Student: What is the target?

Tutor: A MarR family transcriptional regulator from Pseudomonadota, possibly just one domain of it. The site is a helix face with neighbouring loops, mixing nonpolar patches with charged side chains.

Student: Here is the target sequence: MEDVVAHCLLTRTRTISRVITSIYDSELRPHGLTSSQFSLLVRIARMKGASRADLARASHQERSTSTRNLQVVLNEGWAEEVTPDSGRSRPILISPAGRALLHAAGPAWRAAQAKARRLLGEEGAASLVSVADSLPPE

And here is the starting design, a 77-residue minibinder: MSLDELLKAAKSLPPEEALNFAAAVAVALRPIRSKETRKDFNRVAERAEELAKDPSNPGLFSEFISALEALLRKLRQ

The two are predicted to dock like this:
Amino acid sequence: MEDVVAHCLLTRTRTISRVITSIYDSELRPHGLTSSQFSLLVRIARMKGASRADLARASHQERSTSTRNLQVVLNEGWAEEVTPDSGRSRPILISPAGRALLHAAGPAWRAAQAKARRLLGEEGAASLVSVADSLPPE
Amino acid sequence: MSLDELLKAAKSLPPEEALNFAAAVAVALRPIRSKETRKDFNRVAERAEELAKDPSNPGLFSEFISALEALLRKLRQ
């Protein structure tokens, strides 16, 4: 029983996720953003017309959390859902207000990144990124 | 902070700070934002982006201030 607790990868990853998330949330709070909302905005800007389904598939979060964050981003007007001419899926595009917010929040994100890297150490941060990038999509 | 104080701050703003200011205004005024003012917030942000690309252009600064004035006027009634 003690060996299971001491070496549990699940507990370790949940702890790391919670601590890192707290760092980013704290730095982003003055901008009215959670780290999940910031990440979603970045994804919307990079994917340039992703549908709700595309964004959900790219997310590694629970469906209810992903839906709630998208709802906030759309309600705030940081992104816009557009009705296409073809009647296909509706693309979601970042708005000028959303771009302004990402620009203004950049220093906060960089501060959070620096704190996270210092906490994990250079090797720890590099290993975390490498492992995460190699994981299959959900 | 009052809407008049926001406008005064904007008029003395270094033009290169317009994007940061537009984002800060959106956060500060979040409690009174509505679907009817969404376009006005986007116009302020759009003018701030244009100004950031050409900060010494007095016409672009004037357009940014005008967009902000229009937003603030709508938020008052």
């Amino acid at each position: 029983m003690e060996d299971v607790v001491a070496h549990c990868l699940l507990t370790r990853t949940r702890t790391i996720s919670r601590v890192i998330t707290s760092i980013y949330d704290s730095e982003l709070r003055p901008h009215g953003l959670t780290s999940s909302q910031f990440s979603l905005l970045v994804r919307i800007a990079r994917m340039k017309g992703a549908s709700r389904a595309d964004l959900a598939r790219a997310s590694h979060q629970e469906r209810s959390t992903s839906t709630r964050n998208l709802q906030v981003v759309l309600n705030e007007g940081w992104a816009e859902e557009v009705t296409p001419d073809s009647g296909r899926s509706r693309p979601i595009l970042i708005s000028p207000a959303g771009r302004a917010l990402l620009h203004a929040a950049g220093p906060a994100w960089r501060a959070a990144q620096a704190k996270a890297r210092r906490l994990l150490g250079e090797e720890g941060a590099a290993s975390l990124v490498s492992v995460a990038d190699s994981l299959p999509p959900e | 902070m009052s809407l008049d104080e926001l406008l005064k701050a904007a008029k003395s703003l270094p033009p290169e700070e317009a994007l940061n200011f537009a984002a800060a205004v959106a956060v500060a005024l979040r409690p009174i934002r509505s679907k009817e003012t969404r376009k006005d917030f986007n116009r302020v942000a759009e003018r701030a982006e244009e100004l950031a690309k050409d900060p010494s252009n007095p016409g672009l600064f004037s357009e940014f201030i005008s967009a902000l004035e229009a937003l603030l006027r709508k938020l008052r009634q």

How do they meet?

Tutor: All structures and effects here are computed, with each outcome reflecting a model's assessment of the interface rather than a measurement. On the binder's second helix, Leu19 and Asn20 rest against the target's Ala100, His103 and Ala104, and Val27 meets its His31. Binder Arg30 and Arg33 pair with target Glu76. From the binder's third helix, Arg38, Asn42 and Glu49 reach the target's Asn75, Glu80 and Arg99, respectively.

Student: In the first trial, does N20H weaken or strengthen the association?

Tutor: It weakens it in the prediction. Asn20 sits against target Ala104, whereas histidine only grazes Ala104 and His103. Binder Arg38 gains a hydrogen bond to the target's Leu74 backbone, but the rigid ring seems a poorer fit.

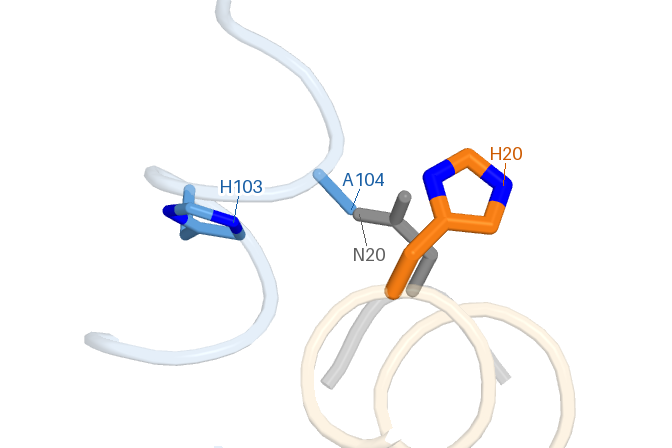
N20H near target His103 and Ala104, with the old side chain gray, the new one orange and target residues blue. Only one of the repeated predictions is pictured each time, with dashes for its possible hydrogen bonds; some don't hold up in repeat predictions, and the text doesn't count them.

Student: Is the N20A variant a stronger binder?

Tutor: No, it's predicted to be weaker. Alanine hardly reaches target Ala104, so shortening the side chain probably gives up useful packing.

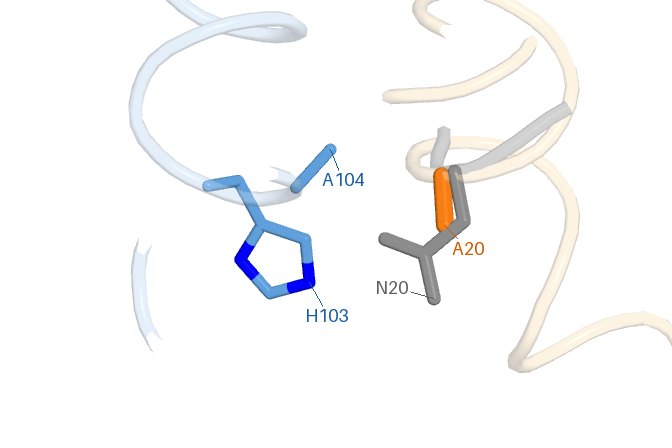
N20A beside target His103 and Ala104.

Student: Does E49D help or hurt?

Tutor: It hurts the predicted binding badly. Glu49 lies against target Arg99 and forms a salt bridge with it, while the variant has no reliable docking arrangement. Aspartate keeps the charge but is a carbon shorter, so length may matter.

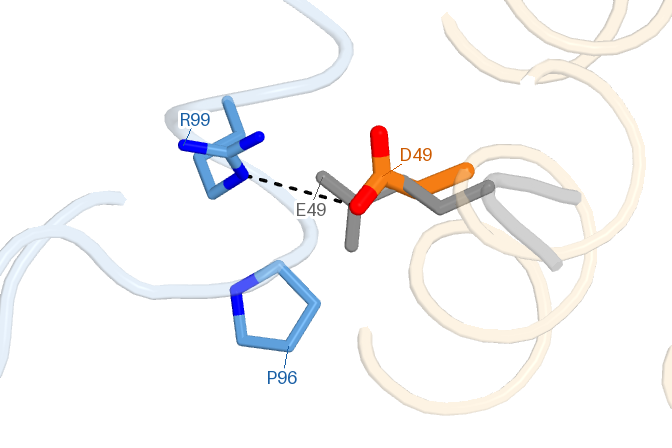
E49D with target Pro96 and Arg99.

Student: Should I expect A23I to leave binding intact, or change it?

Tutor: Expect a large change for the worse. Ala23, on the second helix, lightly touches target Ala100, Leu101 and Ala104. With isoleucine, the model cannot place the binder confidently. There may be too little room for a branched side chain.

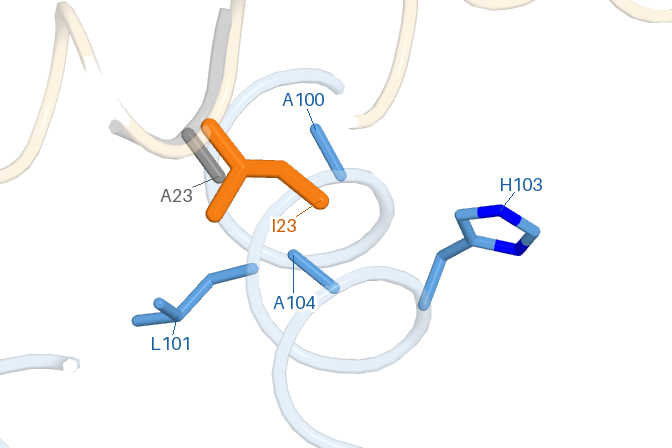
A23I overlaid on the working design's pose, with target Ala100, Leu101, His103 and Ala104.

Student: How would you classify L19M, R30L and E49D together: enhancing, neutral or detrimental?

Tutor: Strongly detrimental, as modelled, with no dependable pose. Leucine cannot reproduce Arg30's salt bridge to target Glu76 or its hydrogen bond to the Gly32 backbone, and methionine reshapes the side chain facing Ala100 and His103. But E49D is damaging alone, so we can't judge the other substitutions.

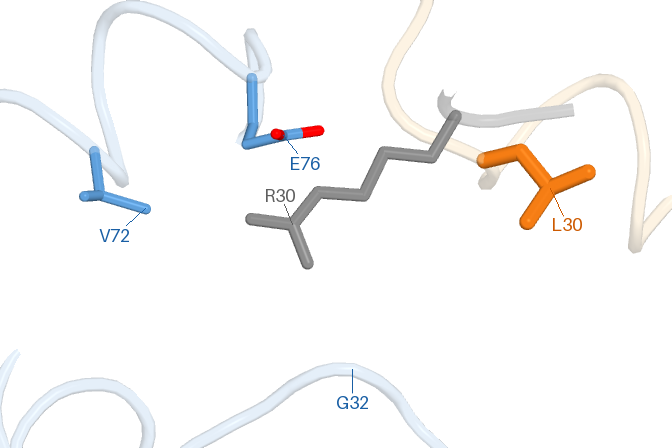
R30L overlaid on the working design's pose, with target Gly32, Val72 and Glu76.

Student: Does N20F improve binding, or is it a liability?

Tutor: It's a major predicted liability. Asparagine's contact with target Ala104 gives way to an uncertain complex. Taken with histidine and alanine, this suggests the spot suits a modest polar side chain, with rings too bulky and a methyl too small.

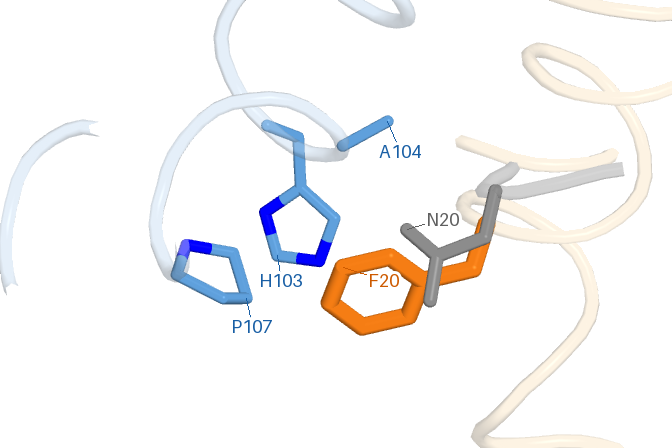
N20F near target His103, Ala104 and Pro107.

Student: Do N20R, A23N and V27P together weaken or strengthen the association?

Tutor: They weaken it greatly in the model, leaving no trustworthy pose. Positions 20 and 23 both grow beside target Ala104, and proline, which tends to disrupt helices, replaces the valine against target His31. Any of these could be responsible.

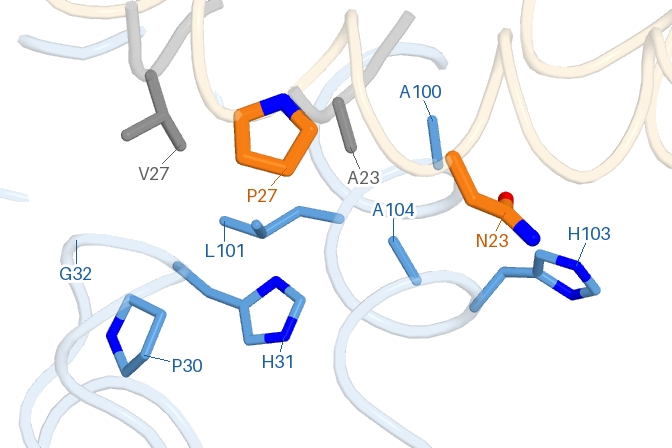
V27P and A23N overlaid on the working design's pose, with target Pro30, His31, Gly32, Ala100, Leu101, His103 and Ala104.

Student: Is the A23G variant a stronger binder?

Tutor: Yes, it's predicted to be stronger, and it becomes the working design. Glycine still brushes target Ala100, Leu101 and Ala104, but its surroundings shift. Binder Asn20 gains a hydrogen bond to target His103, and binder Ala26 and Arg33 settle against Trp78. Arg30's bond to the Gly32 backbone and Arg33's salt bridge to Glu76 drop out. Removing the methyl may let the helix seat better, which would also fit the isoleucine result.

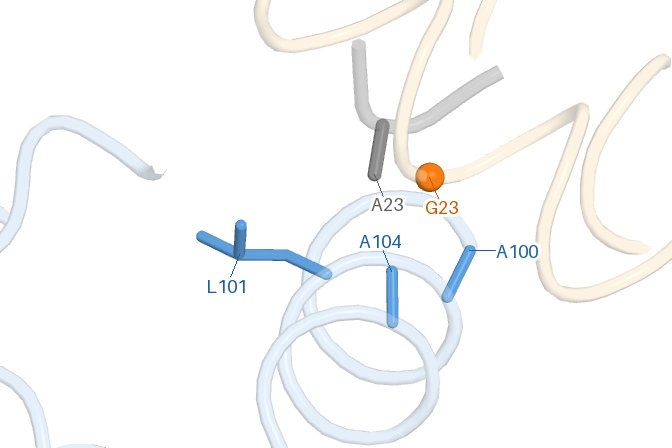
A23G facing target Ala100, Leu101 and Ala104.

Student: Does V27F help or hurt?

Tutor: It hurts, by the prediction. Valine contacts target His31, and phenylalanine spreads over Pro30 and Gly32 as well, but binder Arg30 loses its salt bridge to Glu76. The extra bulk may disturb that pairing, so more contact isn't automatically better.

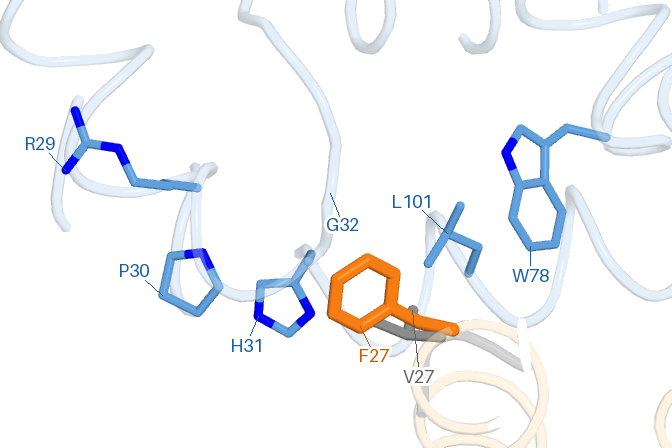
V27F with target Arg29, Pro30, His31, Gly32, Trp78 and Leu101.

Student: Should I expect L19T to leave binding intact, or change it?

Tutor: Expect it to become much worse. Leucine covers target Ala100 and His103, whereas the threonine variant has no convincing placement. Threonine is shorter, more polar and less suited to helices, so it probably cannot supply that nonpolar cover.

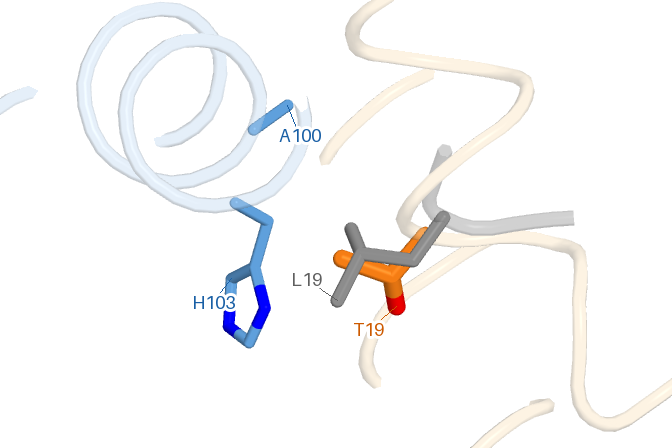
L19T beside target Ala100 and His103.

Student: Is K53F enhancing, neutral or detrimental?

Tutor: Detrimental to predicted affinity. Neither lysine nor phenylalanine at this third-helix position keeps steady contact with the target, so the contacts don't explain it.

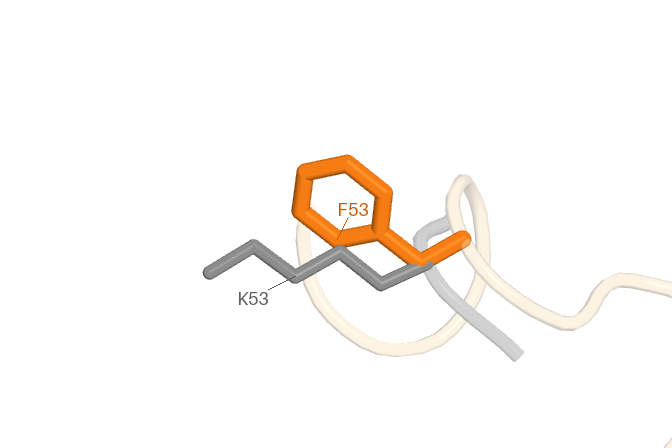
K53F, with no target residue close enough to draw.

Student: Does E49N improve binding, or is it a liability?

Tutor: It's a serious liability in the model, which no longer settles on a pose. Asparagine is shorter than glutamate and lacks the charge for a salt bridge to target Arg99. Alongside E49D, this suggests glutamate's length matters and its charge alone isn't enough.

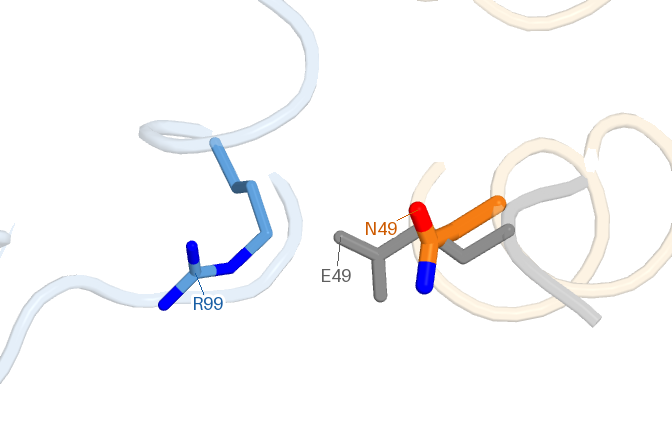
E49N near target Arg99.

Student: Does A52V weaken or strengthen the association?

Tutor: It strengthens the predicted association, and joins A23G in the working design. Neither residue at this third-helix position touches the target consistently. Binder Glu49 stops packing against target Arg99 but keeps the salt bridge, which doesn't explain the gain. An effect within the binder is possible.

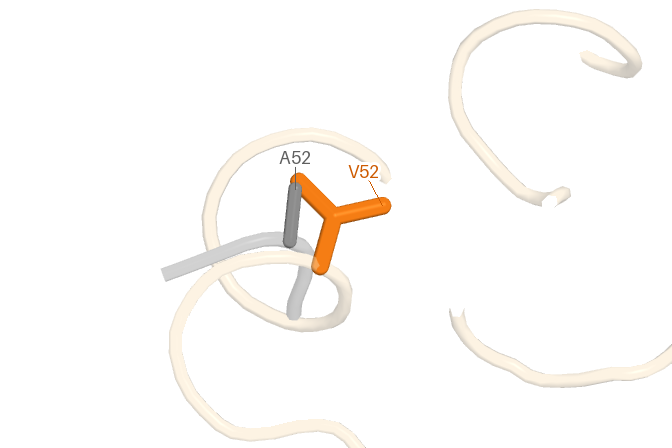
A52V, with no target residue near enough to show.

Student: Is the variant with A24M, R33S and R38Q a stronger binder?

Tutor: No, it's predicted to be far weaker, and its placement is uncertain. In the working design, Ala24 grazes target Ala104, and Arg38 bonds to the Asn75 backbone and lies against Gly77. Arg33, in a loop, contacts Trp78 and Glu76, with its salt bridge present again. Removing both arginines near that acidic residue could be costly, but no substitution is isolated.

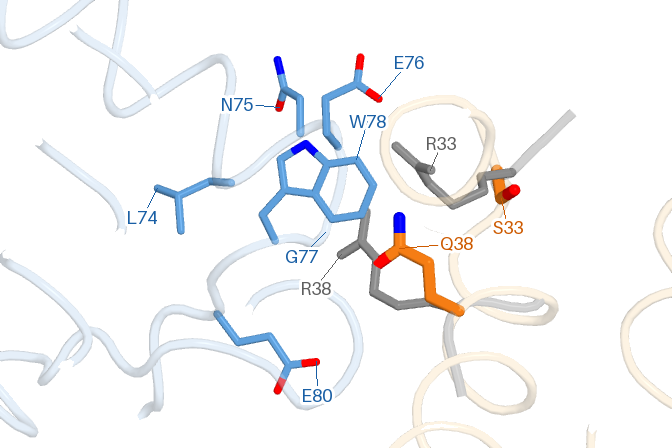
R38Q and R33S overlaid on the working design's pose, with target Leu74, Asn75, Glu76, Gly77, Trp78 and Glu80.

Student: Do A26E, A45S and E49D together help or hurt?

Tutor: They hurt considerably in the prediction. Glu26 hydrogen-bonds to target Trp78 where alanine packed, and Ser45 touches Ala97 as well as Pro96. Binder Arg30 replaces Arg33 against Trp78, and Asn42 loses its bond to target Glu80. Asp49 does form the Arg99 salt bridge, so aspartate can reach, though perhaps only at a cost elsewhere. Polar groups on nonpolar surfaces might contribute too, but we can't apportion the loss.

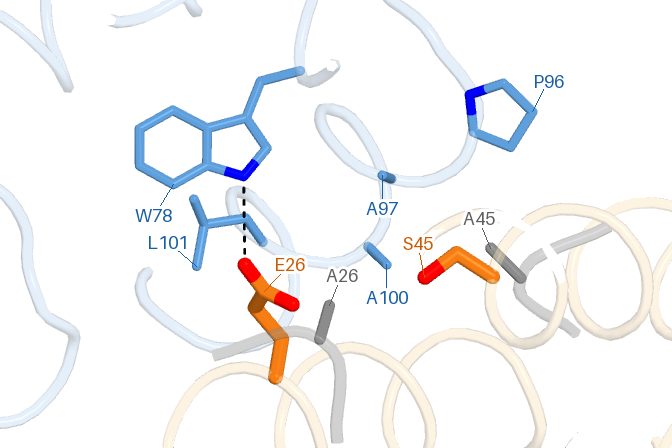
A45S and A26E with target Trp78, Pro96, Ala97, Ala100 and Leu101.

Student: Should I expect N42D to leave binding intact, or change it?

Tutor: Expect a sharp change for the worse. Both side chains rest on target Pro96 and bond to the Ala97 backbone. However, asparagine donates a hydrogen bond to Glu80, while aspartate puts a negative charge beside it. With the shape almost unchanged, repulsion and the missing donor are the likely causes.

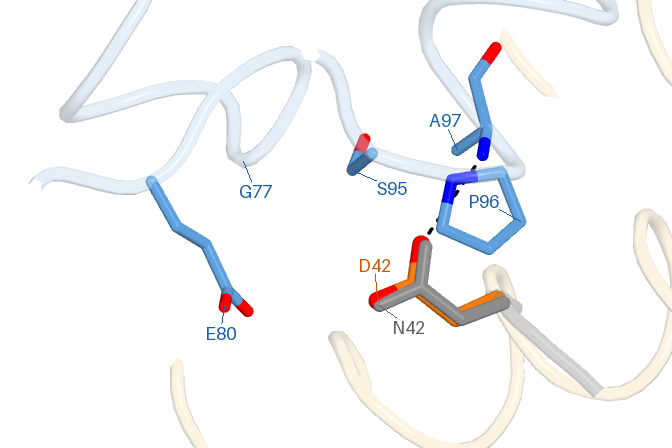
N42D among target Gly77, Glu80, Ser95, Pro96 and Ala97.

Student: Are A24M, R33M and E46I together enhancing, neutral or detrimental?

Tutor: Enhancing, as computed, and all enter the working design. Met24 only skims target Ala104, as alanine did. Met33 gives up arginine's steady contacts with Glu76 and Trp78. Ile46 keeps the contact with Pro96, offering a nonpolar partner for that ring. Binder Phe41 now packs against target Ala97, while the Asn20 bond to His103 and the Arg38 contact with Gly77 disappear. Better nonpolar packing may outweigh those losses, but no single substitution earns the credit. We do learn that Arg33 is dispensable in this combination.

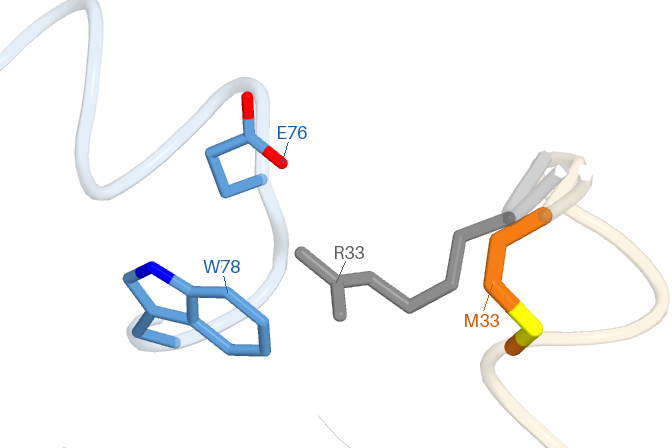
R33M with target Glu76 and Trp78.

Student: Does S34K improve binding, or is it a liability?

Tutor: Neither; it's about neutral in the prediction and isn't kept. This loop position has no lasting target contact as serine or lysine. Binder Arg38 regains its contact with target Gly77, without evident benefit.

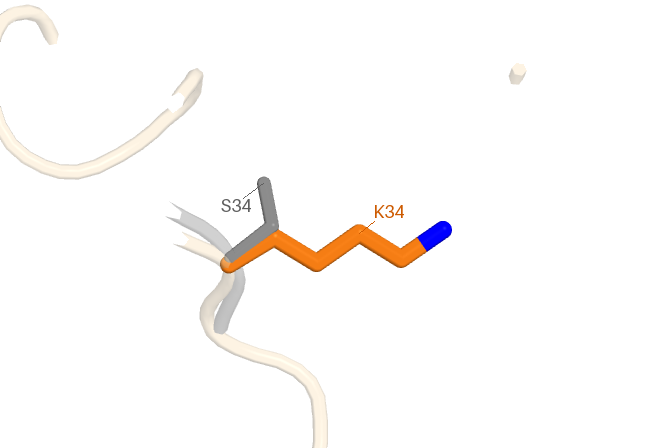
S34K, with no target residue within drawing range.

Student: On this working design, does K53F weaken or strengthen the association?

Tutor: It again weakens predicted binding. Neither side chain engages the target steadily, so the reason remains unclear.

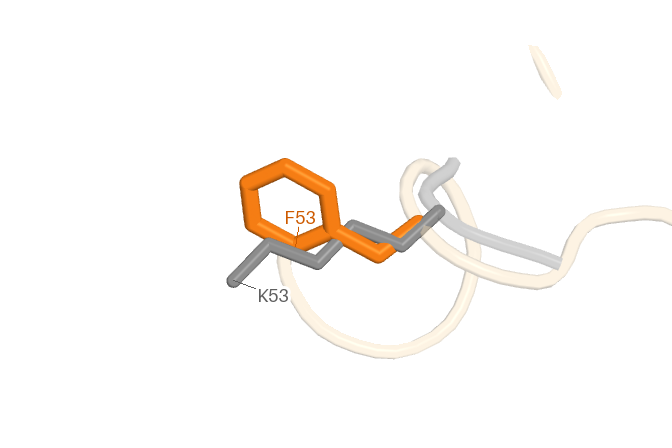
K53F, with no target residue close enough to appear.

Student: Which design is best overall?

Tutor: The one carrying A23G, A24M, R33M, E46I and A52V. Its predicted binding is far better than the starting design's, and the modelled interface is confident.

Its sequence is: MSLDELLKAAKSLPPEEALNFAGMVAVALRPIMSKETRKDFNRVAIRAEELVKDPSNPGLFSEFISALEALLRKLRQ

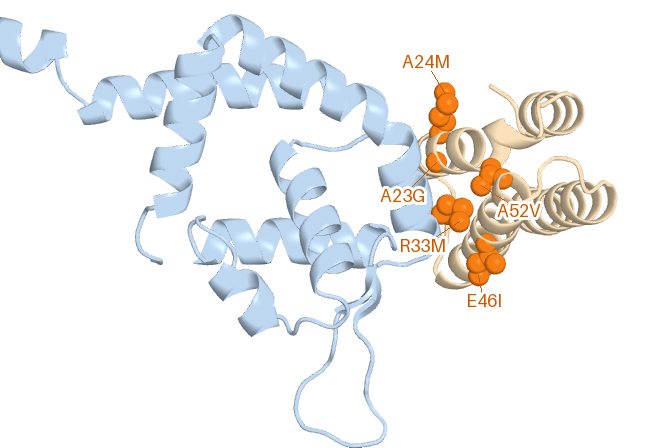
The whole final complex, with the target pale blue, the binder pale orange and side chains that differ from the start as orange spheres.

Student: So what does this target want from a binder?

Tutor: The predictions favor a close-fitting second helix: nonpolar Leu19 against target Ala100 and His103, modestly sized Asn20 against Ala104, glycine at 23, and compact Ala26 and Val27 against Trp78 and His31. On the third helix, the best design sets nonpolar Phe41, Ala45 and Ile46 against target Pro96 and Ala97, though their separate contributions are untested.

Around that packing, the predictions favor matched polar partners: a neutral hydrogen-bond donor, Asn42, for target Glu80, and full-length Glu49 for Arg99. Binder Arg30 pairs with target Glu76, and Arg38 bonds to the Asn75 and Glu76 backbone. Away from direct contact, valine is preferred to alanine at 52, and lysine to phenylalanine at 53.

They argue against bulk at binder positions 20, 23 and 27, trimming Asn20 to alanine, threonine at 19, a shorter side chain at 49, and a negative charge at 42 facing the target's Glu80.